Q: An alanine on a target helix offers a binder only a methyl group and its backbone. It belongs to an ArsC/Spx/MgsR family protein from Vitreoscilla, and the binder is a nanobody, numbered sequentially along its chain.

Target: MKYRYYHNEACSKSRAALALLTAAGVSVECVRYLEQVPTAAEIVGLAQRLAVPVHELVRSNEAEYAEFAHIDVGDDAAWAAAIQAQPRLLQRPILLNDVSAVICRPPELALTWLAQQGHERA

Starting nanobody: EVQLQASGGGLVQAGGSLRLSCAASRSLSDFLILGWYRQAPGKQRELVASIILGDLTNYPDSVKGRFAISRDNAENTVYLQMNSLKPEDTAVYYCNTILSPEDHFWGQGTQVTVSS

In silico complex, binder last:
Amino acid sequence: MKYRYYHNEACSKSRAALALLTAAGVSVECVRYLEQVPTAAEIVGLAQRLAVPVHELVRSNEAEYAEFAHIDVGDDAAWAAAIQAQPRLLQRPILLNDVSAVICRPPELALTWLAQQGHERA
Amino acid sequence: EVQLQASGGGLVQAGGSLRLSCAASRSLSDFLILGWYRQAPGKQRELVASIILGDLTNYPDSVKGRFAISRDNAENTVYLQMNSLKPEDTAVYYCNTILSPEDHFWGQGTQVTVSS
Repeated sequence: MKYRYYHNEACSKSRAALALLTAAGVSVECVRYLEQVPTAAEIVGLAQRLAVPVHELVRSNEAEYAEFAHIDVGDDAAWAAAIQAQPRLLQRPILLNDVSAVICRPPELALTWLAQQGHERA
Repeated sequence: EVQLQASGGGLVQAGGSLRLSCAASRSLSDFLILGWYRQAPGKQRELVASIILGDLTNYPDSVKGRFAISRDNAENTVYLQMNSLKPEDTAVYYCNTILSPEDHFWGQGTQVTVSS
């Protein structure tokens, strides 16, 4: 099963969750989303895997949020476009496969989510 | 604050088996990940088995089907059963435990040598 991981090296929780994945022996395709900016369609896909509105992926504490604060929180298309325009708005880290995702805050949620993916049991 | 004591290494013929043990100084249920690594001379240390959240196991392809990680919670001991050993399995083996993202602990290594 192929895993993708939205990563920010400056974020302590992003580094911690990645370290746990490495220690678990799980390989991930790292997306450094500040450099390889996801499209609005990819962002909608993240929200769908998380089963949340797109606004739940938005970091409202970033200075860039103010530019978009007028957007209705239920407007998924507009918020996905906002994140694409200002990728600092994207909540991280996010671990995903083809069908589901988890925001690894706290980092240990990466392990809980992995346990749900049908790996061999000890 | 965690001590790990690995044992069980030795010399074995190709095709043989060994079982490594790692005794921990505290309850295994406290750890997020229990793991075994190995390092051959001139190579990077590599993971060979892990138990995640006391339940989920993971193995690289190089040992899958031949190695099995397990634990005995009553004895606070993690095991690595190594079967169908090959000369390329020759390495120093280390146990490792992860208490938190910040607290990683390593045991002393135990040498495994597989002769052809």

What holds them together?

A: Nanobody CDR1 and CDR3 meet the target's helices, while CDR2 also reaches its C-terminal tail. All structures and binding effects here are computed, not measured.

Q: Binder I33 rests against target L20, A23, A24 and L111. Binder D55 forms a salt bridge with R121 and a backbone hydrogen bond with A122. What do I33L and D55F do?

A: This candidate underperforms badly in silico. L33 loses L20, and F55 trades its polar links for contact with A115. Either edit could be responsible.

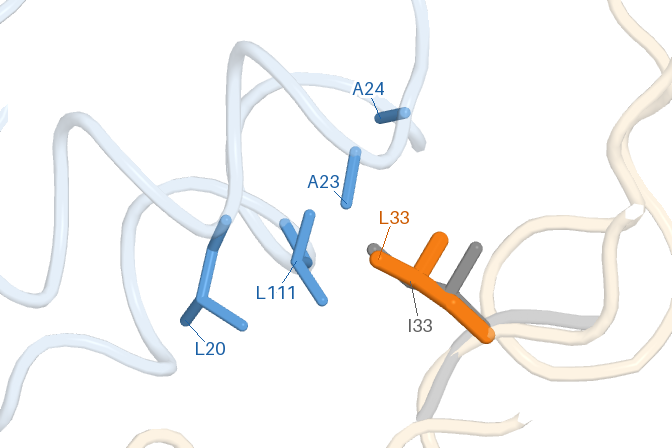
I33L near target L20, A23, A24 and L111, with the old side chain gray, the new one orange and the target blue. Dashes in these pictures mark polar contacts in a single prediction; the text counts only contacts that most of the models share.

Q: What about L32Y with L56Y? Binder L32 touches target E108 and L111, while binder L56 touches A115 and H119.

A: The pair is predicted to destabilize the complex greatly, leaving no reliable pose. One or both rings may be too bulky.

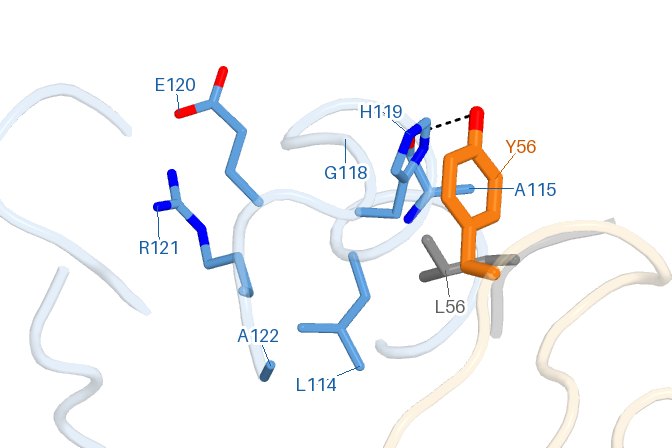
L56Y near target L114, A115 and H119.

Q: Binder S50 sits against target A24 and hydrogen-bonds to its backbone. Suppose S50I joins L56I, at the leucine beside A115 and H119?

A: The candidate comes out far behind in the prediction, with its placement uncertain. Isoleucine lacks serine's hydroxyl, a plausible cost, though L56I may contribute.

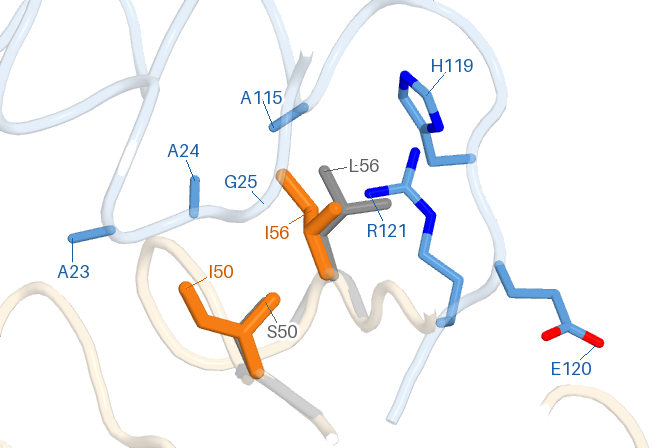
S50I and L56I, overlaid on the earlier pose, near target A24, A115 and H119.

Q: And L32I alone, at the binder leucine touching E108 and L111?

A: It plainly underperforms in silico. I32 keeps L111 but exchanges E108 for L20, and binder I98 loses A23. Branching nearer the backbone may disturb the local fit.

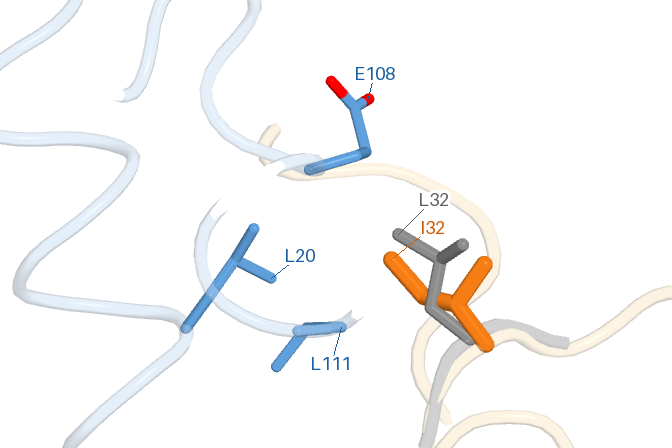
L32I near target L20, E108 and L111.

Q: Binder L53 lies on target L111 and T112. How does L53Y fare?

A: It draws level with the incumbent, the best design so far, and is not kept. Y53 retains only T112, and binder D55 and T57 lose some hold on the tail. The ring seems tolerated without adding anything.

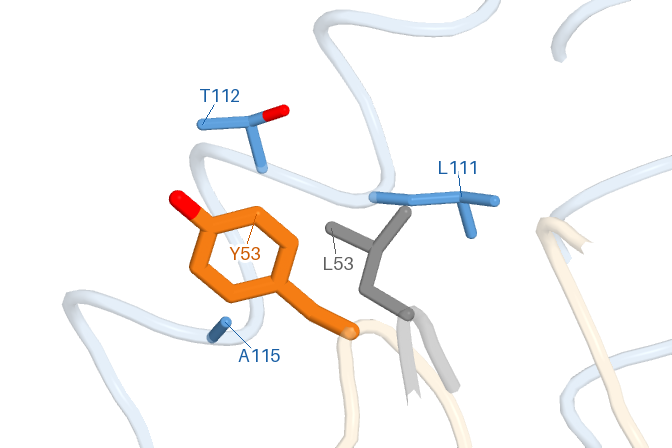
L53Y near target L111, T112 and A115.

Q: What of I33V with H104Q? Binder I33 spans L20, A23, A24 and L111, whereas H104 has no steady target contact.

A: A large destabilization is predicted, and no trustworthy pose emerges. Valine may underfill that hydrophobic patch, although this candidate cannot separate the edits.

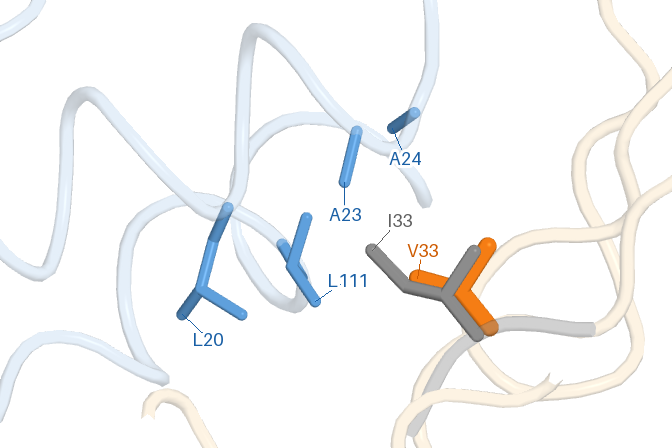
I33V near target L20, A23, A24 and L111.

Q: Binder N58 hydrogen-bonds to the backbone of target A24 and G25, and L56 meets A115 and H119. What follows from L56K with N58H?

A: They come out far behind in the prediction, without a dependable pose. A charge replacing a hydrophobic contact could hurt, as could altered hydrogen bonding.

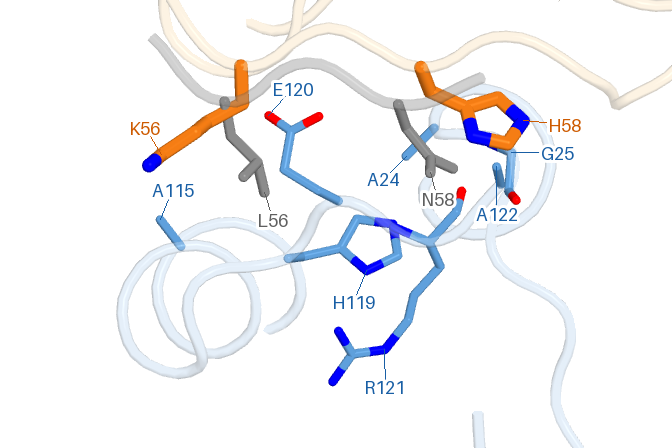
L56K and N58H near target A24, G25, A115 and H119.

Q: Take L32W with L53D. Both binder leucines touch L111, with L32 also on E108 and L53 on T112.

A: This candidate underperforms severely in silico, and its docking is unresolved. Tryptophan may crowd the helix, while aspartate is a poor partner for L111.

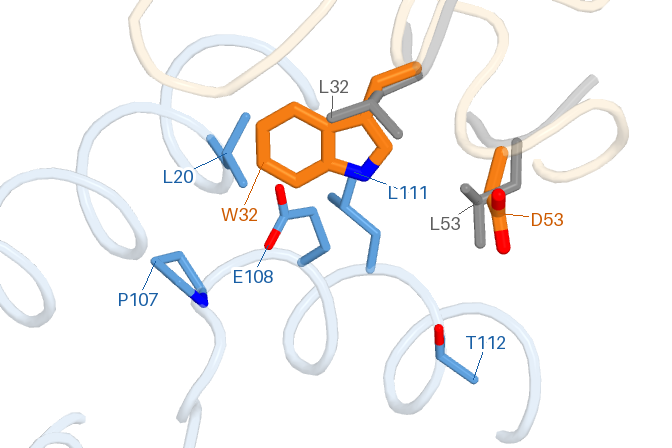
L32W and L53D, overlaid on the earlier pose, near target E108, L111 and T112.

Q: How about L32D and N58D, replacing the binder's contacts with E108 and L111 and its hydrogen bonds to A24 and G25?

A: They are predicted to destabilize the complex heavily, with no credible pose. D32 could repel E108, and an aspartate side chain cannot donate hydrogen bonds to backbone carbonyls.

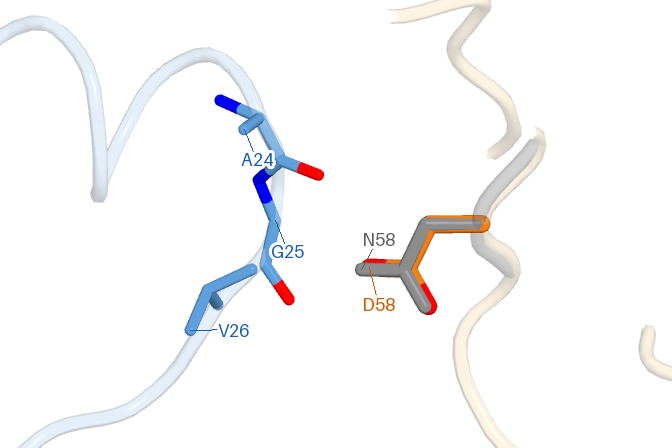
N58D, overlaid on the earlier pose, near target A24, G25 and V26.

Q: In CDR3, binder I98 touches target A23. What does I98L do?

A: It comes out far behind in the prediction. L98 still meets A23, but binder I33 loses L20 and P101 loses E108. The changed shape may unsettle neighboring residues.

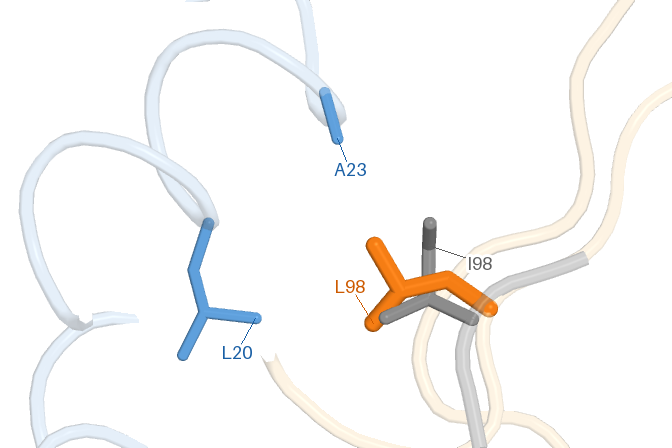
I98L near target L20 and A23.

Q: And L53I, at the binder leucine on L111 and T112?

A: It clearly outperforms the incumbent in silico and replaces it. I53 only grazes L111, T112 and A115, while binder I52 gains L114. D55 loses its links to R121 and A122, and L56 loses H119. These contacts do not readily explain the gain.

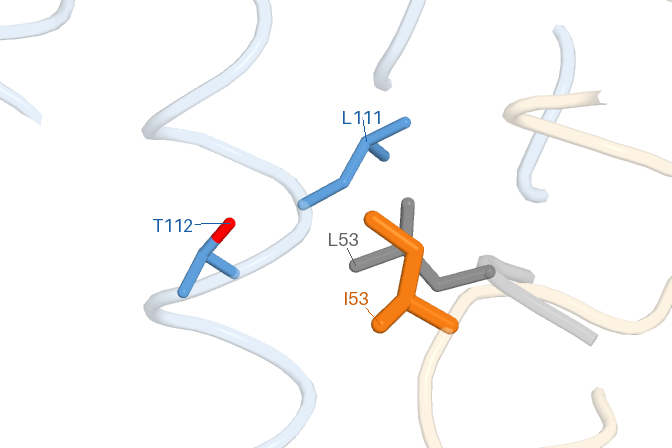
L53I near target L111 and T112.

Q: With I53 carried forward, what does I33F do where the binder meets L20, A23, A24 and L111?

A: The complex is predicted to be greatly destabilized, and no pose is convincing. Since leucine and valine also feature in poor candidates, this patch probably needs isoleucine's particular shape.

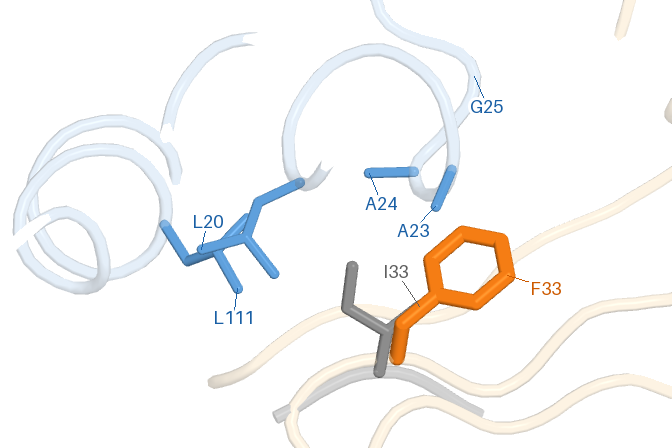
I33F near target L20, A23, A24 and L111.

Q: Consider S50R with P101T. Binder S50 bonds to the A24 backbone, and P101 touches A16, P107 and E108.

A: The pair underperforms by a wide margin in silico, with no settled placement. Arginine may not fit serine's space, and losing proline may loosen CDR3.

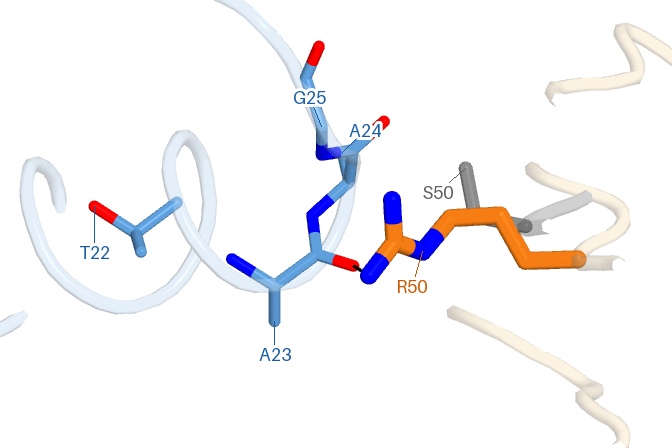
S50R near target A23, A24 and G25.

Q: What about I53V with N58F? Binder I53 skims L111, T112 and A115, while N58 now bonds to the A24 backbone and touches G25.

A: This candidate comes out clearly ahead in the prediction and becomes the incumbent. V53 sits on L111 and T112, and F58 contacts A24, V26 and H119. Binder D55 regains A122 and L56 meets H119 and E120, though L32 loses L111. The ring may bridge helix and tail, but neither edit can be credited alone.

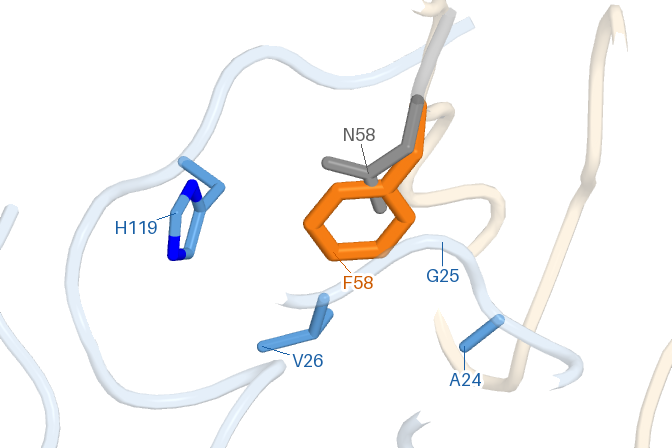
N58F near target A24, G25, V26 and H119.

Q: On that background, binder G54 brushes R121, and I98 lightly touches L20 and A23. What do G54L and I98V bring?

A: Predicted stability is about unchanged, so the incumbent stays. L54 reaches A115 and V98 keeps the light contacts, while binder V53 loses L111 and P101 loses E108. Gains and losses may cancel.

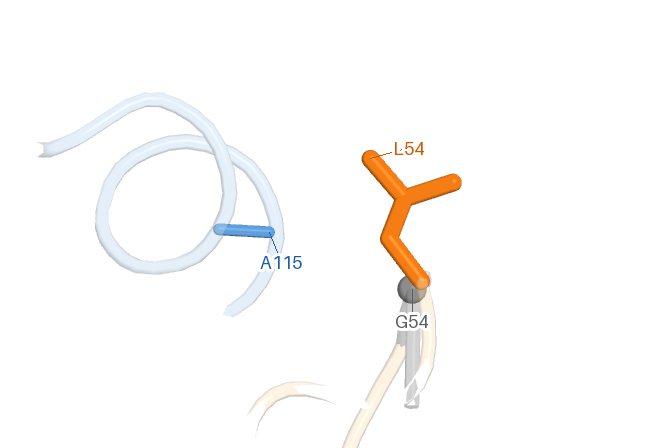
G54L near target A115.

Q: And H104Q alone, at a binder position with no lasting target contact?

A: It ties in silico and is not adopted. Q104 also makes no steady contact, though binder L56 picks up R121. This suggests I33V drove the earlier paired loss, albeit on a different background.

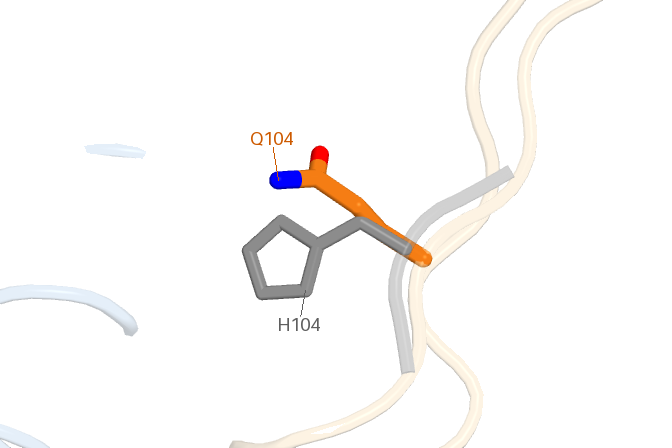
H104Q, with no target residue close enough to be drawn.

Q: Which design is best overall?

A: The one carrying L53V and N58F. It comes out far ahead of the start in the prediction, with a confidently modelled interface.

Final nanobody: EVQLQASGGGLVQAGGSLRLSCAASRSLSDFLILGWYRQAPGKQRELVASIIVGDLTFYPDSVKGRFAISRDNAENTVYLQMNSLKPEDTAVYYCNTILSPEDHFWGQGTQVTVSS

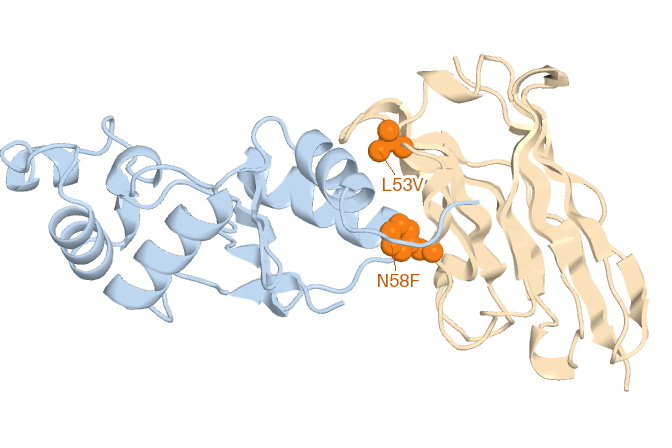
The final complex, with the target pale blue, the binder pale orange and side chains that differ from the start as orange spheres.

Q: So what does this target want from a binder?

A: The predictions favor closely fitted hydrophobic side chains over target L20, A23, A24 and L111. That means isoleucine at binder 33 and leucine at 32, supported by I52 on L111 and L114. Position 53 does best with a beta-branched residue, and valine there with phenylalanine at 58 is the leading combination.

The best design also keeps S50 bonded to the A24 backbone, L56 against L114 and the tail, and P101 on A16, L20 and E108, though these positions are only varied in pairs. Binder D55 and T57 hold the tail backbone to backbone, while the R121 salt bridge appears dispensable.

The predictions argue against reshaping 32 or 33 and against leucine at 98. Less certainly, they disfavor bulk at 50 and new charges at 32, 53, 56 or 58.